# Designing a minibinder against peptide methionine sulfoxide reductase MsrB

Target, MsrB: MKQYTRPSDEELRKRLTPEQYAVTQHEATEPPFQNAYWNNKAHGIYVDVVSGEPLFSSLDKYDSGTGWPSFTKPLEPDNIVTREDRKLWMVRTEVRSKHGDSHLGHVFDDGPAPTGLRYCMNSAALRFIPVEKLEEEGYGEYLPLFESVLNKERESKR

Starting binder: MKKELEKELIELVRSVVKDLEEEFDDEEIIEEKKKELKELARKFKEEGAESLYNFTRMVANGEFGEEYAAKYMKIWLEER

Predicted starting complex, target first:
């Protein structure tokens, strides 16, 4: 069983880009349509850039039209914490990683069925691991999630 | 009908920009404006007006962030 911990602030400053640091540690928001993953359609998972803990799957990703990567539910709900973010025009539900204690983004109730939820995440808080690298990166336990999709793609190529 | 809804949105967005720039802080009035924006967004979605739907719900939800919200809305207004 893999354990995820938060690196020291010194290590984060060395390892993270200024944008990654500002988003995860100081709750900055990326511009819409100008971030790494808003239109990423590859199969794989998204992990916390700080702790490496798995957070979201491409299988739950959808095009929300907002310009940020959006998910209908988390891959690992136990790695997600929420809190109220109260500002007059920005009363939102903040989403953070449990072990990395990273600011990730916000969750809204305007998402598609069946969850009705839209987890609207900053790409700078996430690191995408494509299905081809899951095993080598230590996330091989998630390969079975993609078995059906990959089999369908192989069949259509026949 | 879409034109009438867009006119309502333009007026409401102007009001929101004014609130942001003047640091208006009446919570009850702000919540009423958010409800109006969400209702407009619902109507735009029903009409298939995807771009107006997306913009309107992002305004209602505060998704542009504190730092840039008024700037993005003013740019949008100038293009109307």
């Amino acid at each position: 069983m893999k354990q995820y911990t938060r690196p020291s602030d010194e290590e984060l400053r060395k390892r993270l880009t200024p944008e990654q640091y500002a988003v995860t540690q100081h709750e900055a928001t990326e511009p819409p349509f100008q971030n790494a993953y808003w239109n990423n359609k590859a199969h794989g998972i998204y992990v916390d850039v700080v702790s490496g803990e798995p957070l979201f799957s491409s299988l739950d990703k959808y095009d929300s039209g907002t310009g940020w990567p959006s998910f209908t539910k988390p891959l690992e709900p136990d790695n997600i914490v929420t809190r109220e973010d109260r500002k007059l025009w920005m009363v939102r539900t903040e989403v953070r990683s449990k072990h990395g204690d990273s600011h990730l983004g916000h969750v809204f109730d305007d998402g598609p069925a069946p969850t009705g939820l839209r987890y609207c995440m900053n790409s700078a808080a996430l690191r995408f691991i494509p299905v081809e690298k899951l095993e080598e990166e230590g996330y091989g336990e998630y390969l079975p999630l993609f078995e059906s999709v990959l089999n369908k793609e192989r069949e259509s190529k026949r | 009908m879409k034109k009438e809804l867009e006119k309502e949105l333009i007026e409401l967005v102007r009001s929101v920009v004014k609130d942001l720039e003047e640091e208006f802080d009446d919570e009850e009035i702000i919540e009423e404006k958010k409800k109006e924006l969400k209702e407009l967004a619902r109507k735009f979605k029903e009409e298939g007006a995807e771009s107006l739907y997306n913009f309107t719900r992002m305004v209602a939800n505060g998704e542009f962030g504190e730092e840039y919200a008024a700037k993005y809305m003013k740019i949008w207004l100038e293009e109307r």

All structures and effects here are computed rather than measured, by comparing predicted interfaces.

## Met58 to Tyr and Glu66 to Val

Should Met58 to Tyr and Glu66 to Val be adopted, the target is predicted to be held more weakly. The binder's Met58, in helix 3, rests against the target's Thr66 and Trp68, while its loop residue Glu66 touches the target's Met90. The mutant has no reliable placement, so the starting binder remains the parent sequence.

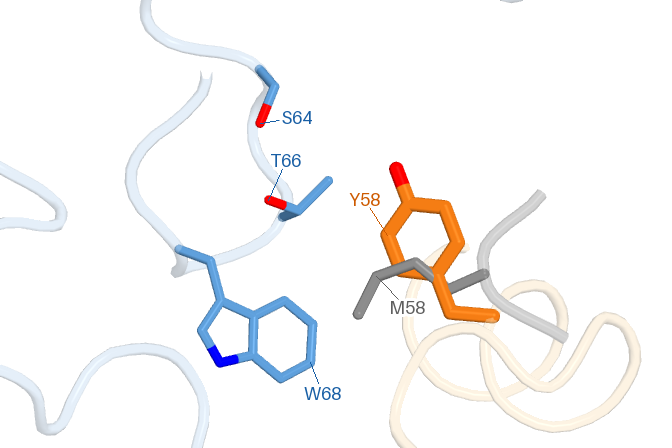
Met58 to Tyr, with the old side chain gray, the new one orange, and the target's Ser64, Thr66 and Trp68 blue. Here and below, any dashes link polar atoms that lie close in one sampled model; the text follows the consensus of the predictions, so the two can differ.

## Val59 to Phe

The Val59 to Phe mutant underperforms the parent sequence in predicted binding. This helix 3 valine only grazes the target's Trp89. With phenylalanine the complex becomes uncertain, perhaps because the position has little room.

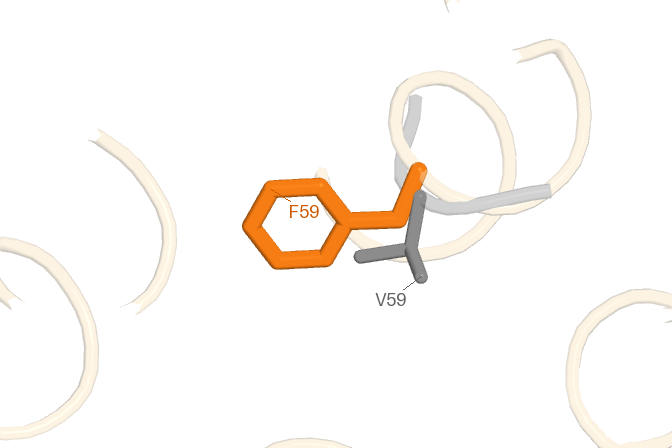
Val59 to Phe, with no target residue close enough to draw.

## Ile30 to Val and Glu63 to Trp

Relative to the parent sequence, Ile30 to Val with Glu63 to Trp makes a poorer predicted binder. Ile30, in helix 2, lies against the target's Leu88 and Trp89. Loop residue Glu63 touches the target's Phe108 and forms a salt bridge with its Arg118, which tryptophan cannot do. No dependable pose emerges.

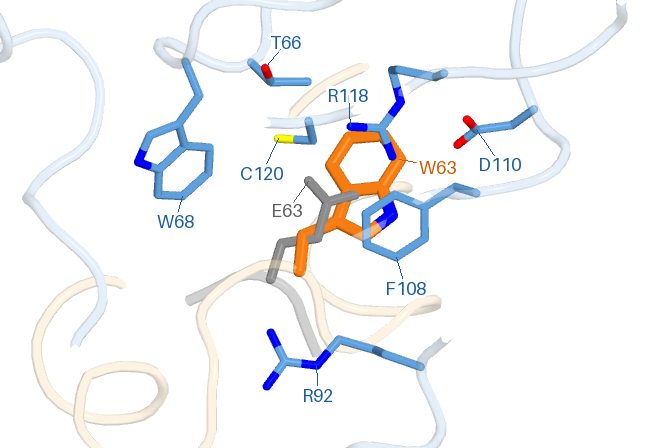
Glu63 to Trp, near the target's Phe108, Asp110 and Arg118.

## Asp19 to Met and Val59 to Leu

With Asp19 to Met and Val59 to Leu, the expected hold on the target weakens. Asp19, in helix 1, and Val59 only brush the target's Trp89, so their contacts hardly explain why the mutant cannot be placed reliably.

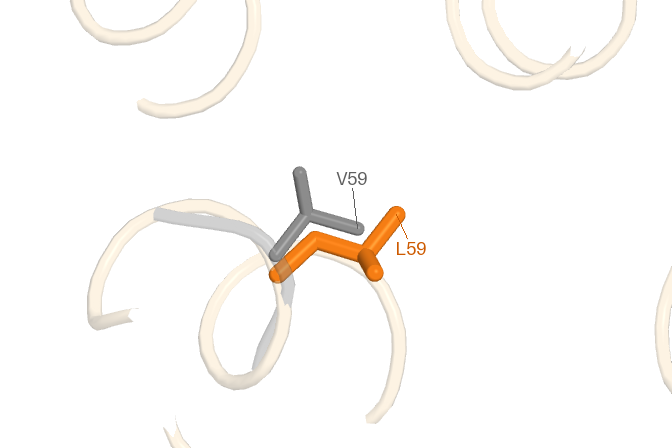
Val59 to Leu, with no target residue within drawing range.

## Asp25 to Phe and Met58 to Gln

The mutant combining Asp25 to Phe and Met58 to Gln roughly parallels the parent sequence in predicted binding, and is not kept. Loop position 25 extends its reach from the target's Leu88 to Trp89 as well. Gln58 gives up the target's Trp68 but hydrogen bonds to the Thr66 backbone. Gains and losses may cancel.

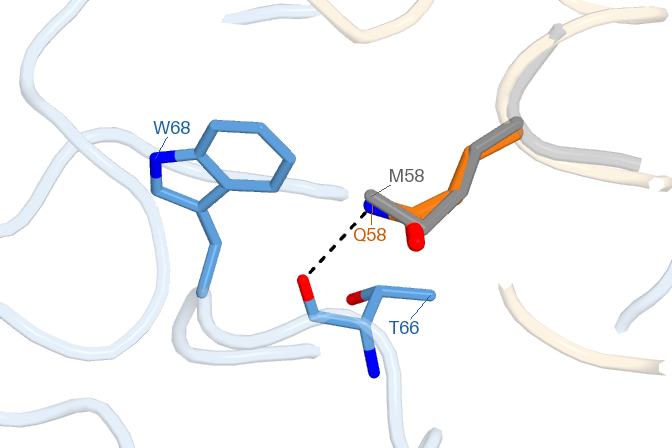
Met58 to Gln, beside the target's Thr66 and Trp68.

## Glu63 to Arg and Glu66 to Gln

Glu63 to Arg with Glu66 to Gln gives a poorer predicted binder, with no trustworthy pose. Both loop acids disappear, and position 63 now brings a positive charge where it paired with the target's Arg118. Repulsion is a plausible cause.

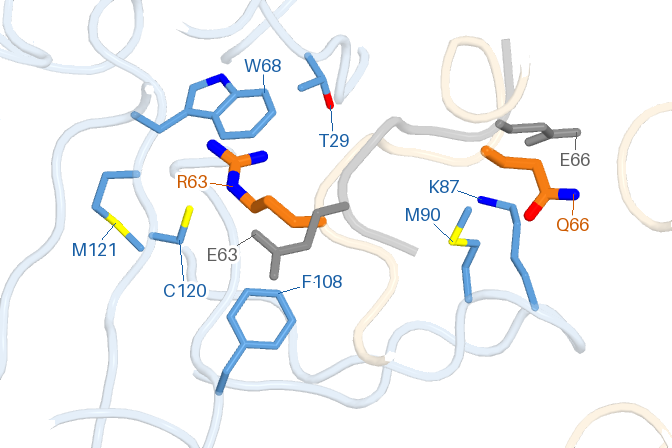
Glu63 to Arg and Glu66 to Gln, with target residues including Trp68, Met90 and Phe108.

## Arg57 to Glu and Tyr72 to Pro

Should Arg57 to Glu and Tyr72 to Pro be adopted, weaker binding is predicted. Arg57, in helix 3, pairs with the target's Asp110 and hydrogen bonds to its Ser64 backbone. Tyr72, in helix 4, skims the target's Pro31 and Pro32. Either charge reversal or a proline-distorted helix could explain the unresolved pose.

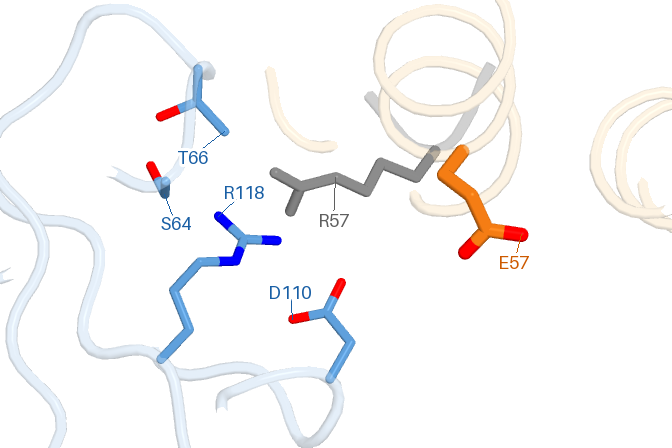
Arg57 to Glu, near the target's Ser64, Asp110 and Arg118.

## Glu47 to Ile and Glu63 to Asp

The mutant with Glu47 to Ile and Glu63 to Asp outperforms the parent sequence in predicted binding, and takes its place. Position 47, in helix 2, has no steady target contact either way. The shorter Asp63 keeps the target's Phe108 and Arg118 as partners but no longer crowds its negatively charged Asp110, which may account for the gain. The binder's Val59 also gains a backbone hydrogen bond to the target's Trp89.

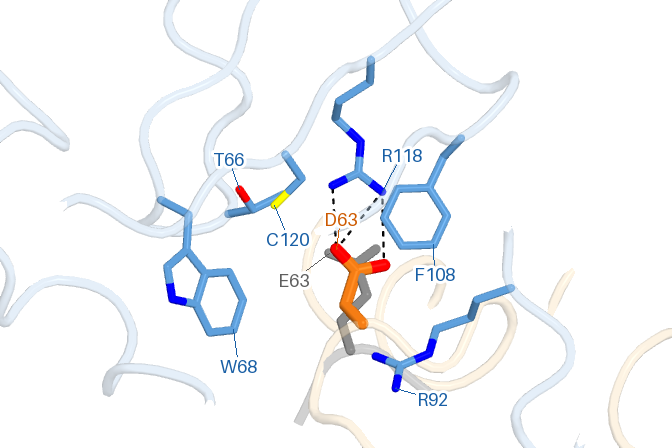
Glu63 to Asp, near the target's Phe108 and Arg118.

## Lys34 to Phe and Tyr72 to Lys

Lys34 to Phe with Tyr72 to Lys makes a roughly equivalent predicted binder, and the parent sequence stays. In helix 2, Phe34 still contacts the target's Trp89 but lacks lysine's hydrogen bond to that residue's backbone. Lys72 loses tyrosine's contact with the target's Pro32. One replacement could be masking the other.

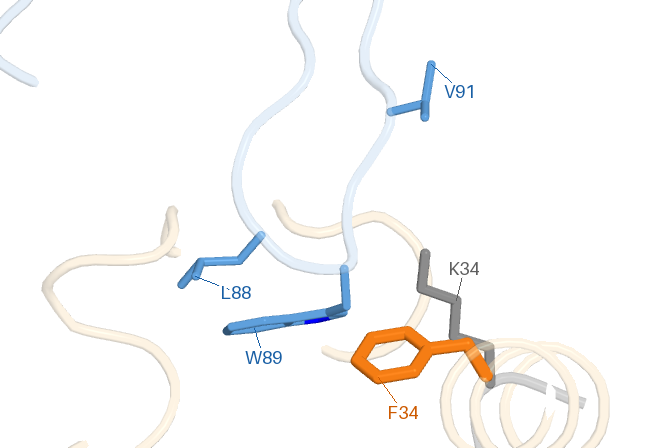
Lys34 to Phe, beside the target's Leu88, Trp89 and Val91.

## Ile30 to Val

With Ile30 to Val alone, the target is predicted to be held far more weakly, and the pose becomes uncertain. Valine is one carbon smaller, suggesting that this parent sequence depends on isoleucine's reach toward the target's Leu88 and Trp89.

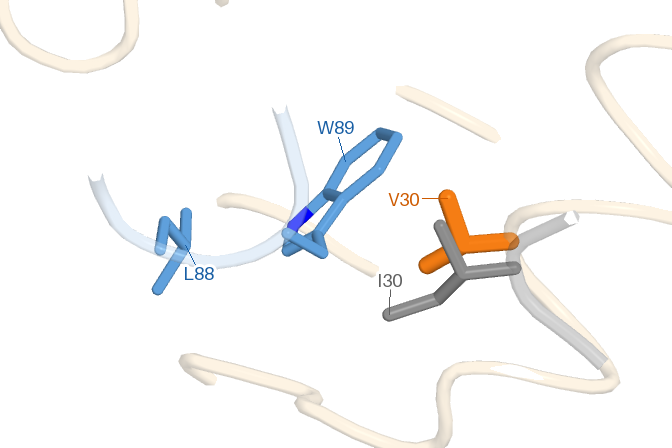
Ile30 to Val, beside the target's Leu88 and Trp89.

## Val16 to Met and Gly65 to Met

The mutant with Val16 to Met and Gly65 to Met trails the parent sequence in predicted binding. Loop residue Met65 reaches the target's Thr29, but Met16, in helix 1, loses valine's contact with the target's Trp89. The binder's Lys33 and Lys34 also leave that tryptophan, probably adding to the cost.

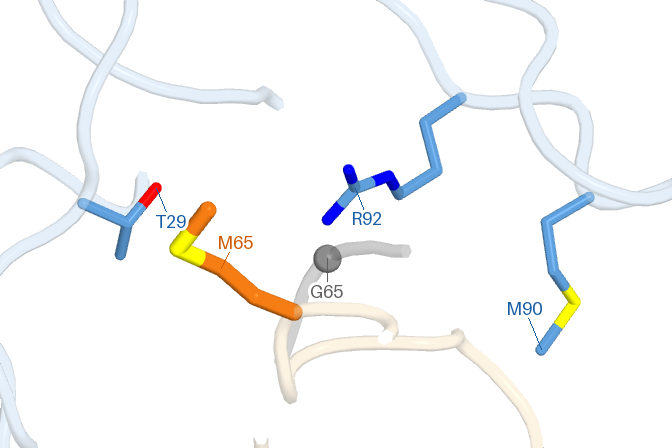
Gly65 to Met, near the target's Thr29, Met90 and Arg92.

## Lys33 to Met and Phe64 to Leu

Lys33 to Met with Phe64 to Leu makes a poorer predicted binder. Lys33, in helix 2, leans on the target's Trp89, and loop residue Phe64 lightly touches its Trp68. The mutant has no convincing placement, so neither replacement can be singled out.

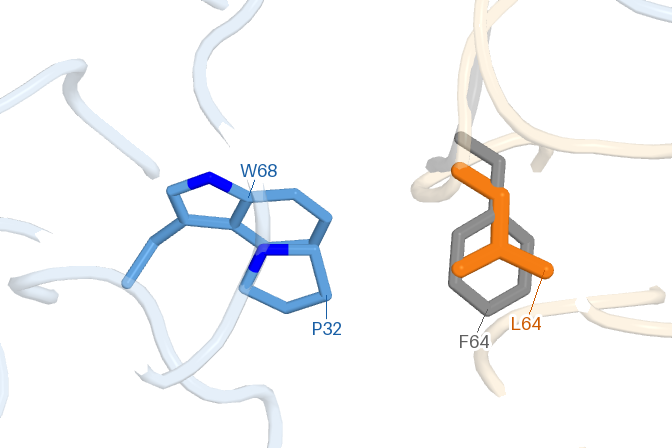
Phe64 to Leu, near the target's Pro32 and Trp68.

## Glu31 to Ala and Tyr68 to Asn

Should Glu31 to Ala and Tyr68 to Asn be adopted, the target is predicted to be held more tightly. Position 31, in helix 2, has no steady target contact before or after, and loop residue Asn68 gains only a glancing one with the target's Thr29. Contacts do not explain the gain, but this mutant becomes the parent sequence.

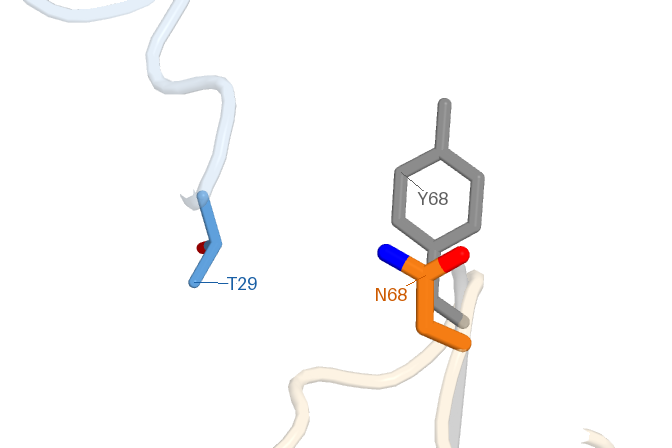
Tyr68 to Asn, near the target's Thr29.

## Lys34 to Leu

The Lys34 to Leu mutant far outperforms the parent sequence in predicted binding and is carried forward. Leucine gives up the backbone hydrogen bond to the target's Trp89 while staying against it, and a nonpolar side chain plausibly suits that broad ring better. Elsewhere, the binder's Tyr72 settles against the target's Thr29 and Glu30, hydrogen bonding to the Thr29 backbone. The benefit may therefore come partly from reseating the whole binder.

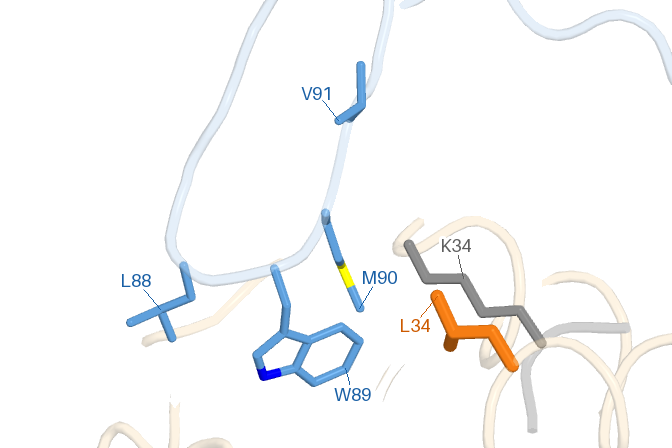
Lys34 to Leu, with the target's Leu88, Trp89, Met90 and Val91.

## Leu34 to Lys and Met58 to Ile

Relative to the parent sequence, Leu34 to Lys with Met58 to Ile makes a far poorer predicted binder. Lys34 recovers its hydrogen bond, while the binder's Tyr72 leaves the target's Thr29 and Glu30, mirroring the previous mutant. Ile58 keeps the target's Thr66 but loses Trp68, and may share responsibility.

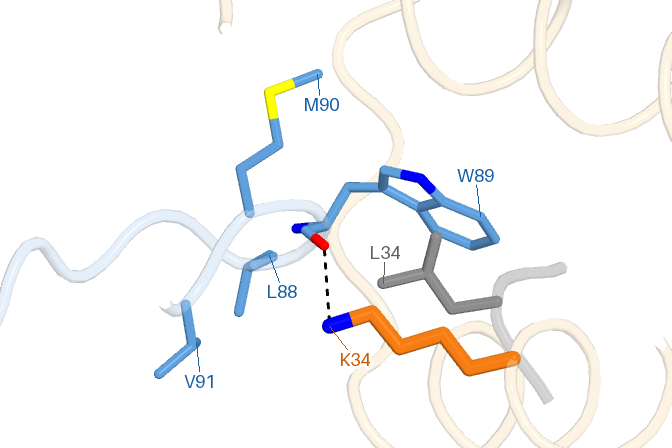
Leu34 to Lys, with the target's Leu88, Trp89, Met90 and Val91.

## Phe24 to Tyr and Glu79 to Asp

With Phe24 to Tyr and Glu79 to Asp, the expected hold weakens. Loop position 24 loses its faint contact with the target's Trp89. In helix 4, Glu79 touches the target's Phe33 and hydrogen bonds to its Gln34, whereas aspartate does neither, perhaps being too short. The binder's Tyr72 again leaves the target's Thr29 and Glu30.

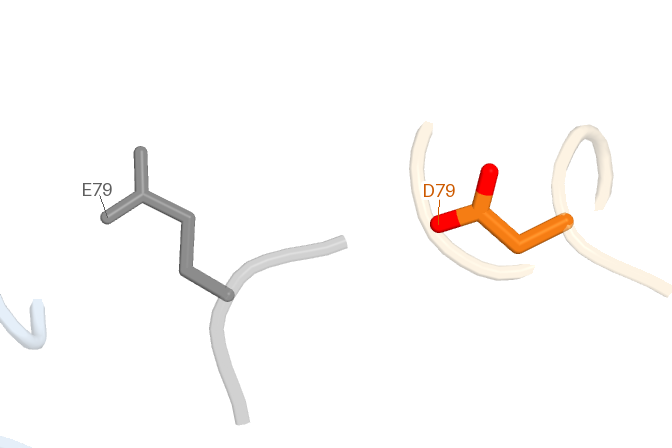
Glu79 to Asp, with the old binder laid onto the new pose and no target residue close enough to draw.

## Ile30 to Met and Gly62 to Gln

The mutant with Ile30 to Met and Gly62 to Gln underperforms the parent sequence in predicted binding. Met30 still meets the target's Trp89. Loop residue Gln62 keeps glycine's backbone hydrogen bond to the target's Arg92 and adds contacts along Lys87 to Met90. Yet the binder's Tyr72 loses the target's Thr29 and Glu30, suggesting that extra contacts here do not repay disturbing helix 4.

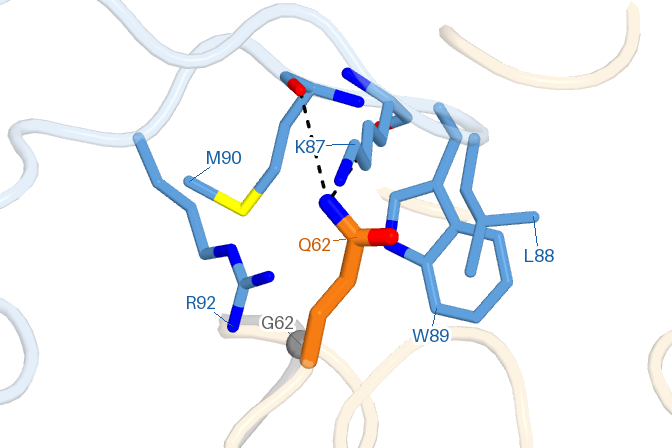
Gly62 to Gln, among the target's Lys87, Leu88, Trp89, Met90 and Arg92.

## Ile30 to Val and Asn54 to Met

Ile30 to Val with Asn54 to Met makes a better predicted binder and becomes the parent sequence. In helix 3, Asn54 only skirts the target's Ser64 and Gly65, whereas the longer, nonpolar methionine lies across Gly65 and Thr66. The binder's Trp76 also reaches that threonine, and its Phe24 meets the target's Leu88 and Trp89, although its Met58 loses the target's Trp68.

Val30 retains contact with the target's Trp89. This replacement was costly on its own earlier, so Met54 or the intervening changes may make it tolerable.

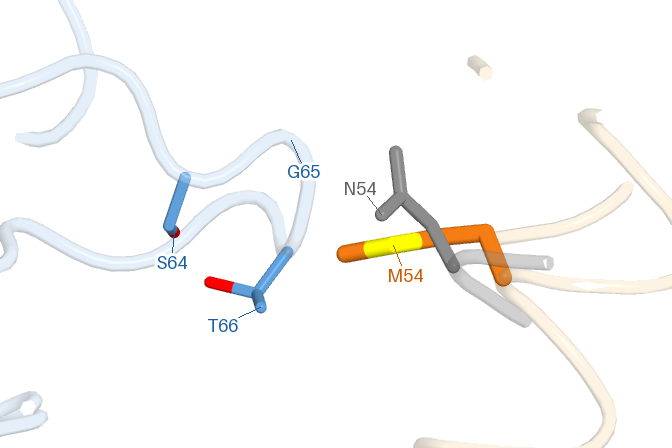
Asn54 to Met, beside the target's Ser64, Gly65 and Thr66.

## Met58 to His

Should Met58 to His be adopted, the target is predicted to be held far more weakly, so the parent sequence stands. Met58 rests on the target's Thr66, and histidine leaves no credible pose. A rigid ring may fit poorly here, consistent with the earlier Tyr58 mutant.

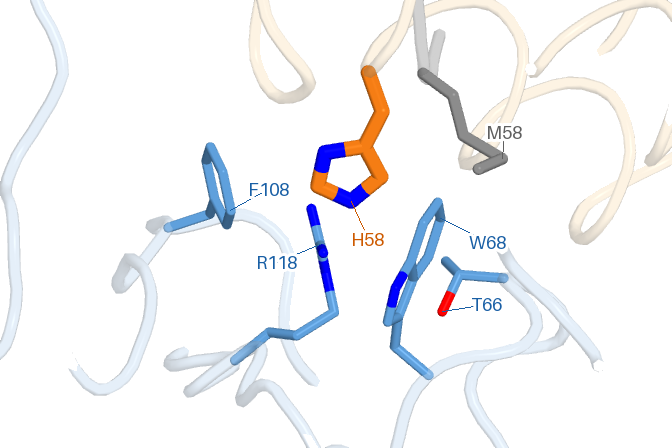
Met58 to His, near the target's Thr66, Trp68, Phe108 and Arg118.

## The final design

The best design carries Ile30 to Val, Glu31 to Ala, Lys34 to Leu, Glu47 to Ile, Asn54 to Met, Glu63 to Asp and Tyr68 to Asn. Its interface is modelled confidently, and its predicted binding far exceeds the starting binder's.

Final binder: MKKELEKELIELVRSVVKDLEEEFDDEEIVAEKLKELKELARKFKEIGAESLYMFTRMVANGDFGEENAAKYMKIWLEER

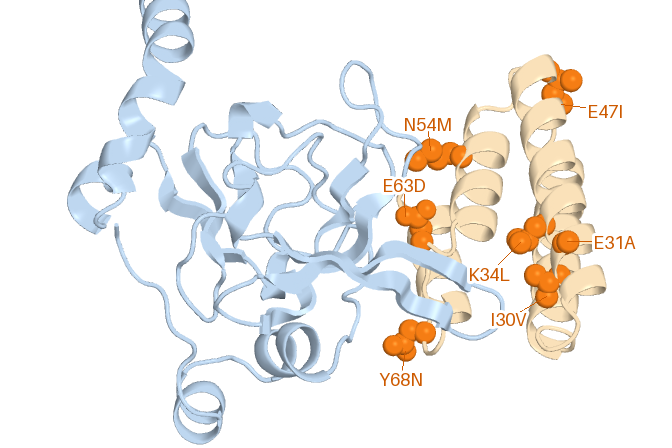
The final complex, with the target pale blue, the binder pale orange, and side chains that differ from the start as orange spheres.

## What MsrB wants from a binder

The predictions favor nonpolar side chains around the target's Trp89, supplied by the binder's Leu20, Phe24, Val30 and Leu34, with leucine at 34 the best-supported gain. Near the target's Gly65 and Thr66, they favor flexible methionines at binder positions 54 and 58.

In the favored charge pattern, the binder's Arg57 pairs with the target's Asp110, its short Asp63 with the target's Arg118, and its Glu66 with the target's Arg92. Helix 4 covers the target's Thr29 to Gln34 using aromatic Tyr72 and Trp76, nonpolar Ile75 and long, polar Glu79.

The predictions disfavor rings at binder position 58, larger side chains at 59 and changes that dislodge Tyr72. Charge reversal at 57 or 63 and a side chain at Gly62 also look unfavorable, though each is tested only alongside another replacement. Shortening position 30 is risky, and its predicted effect appears to depend on the surrounding sequence.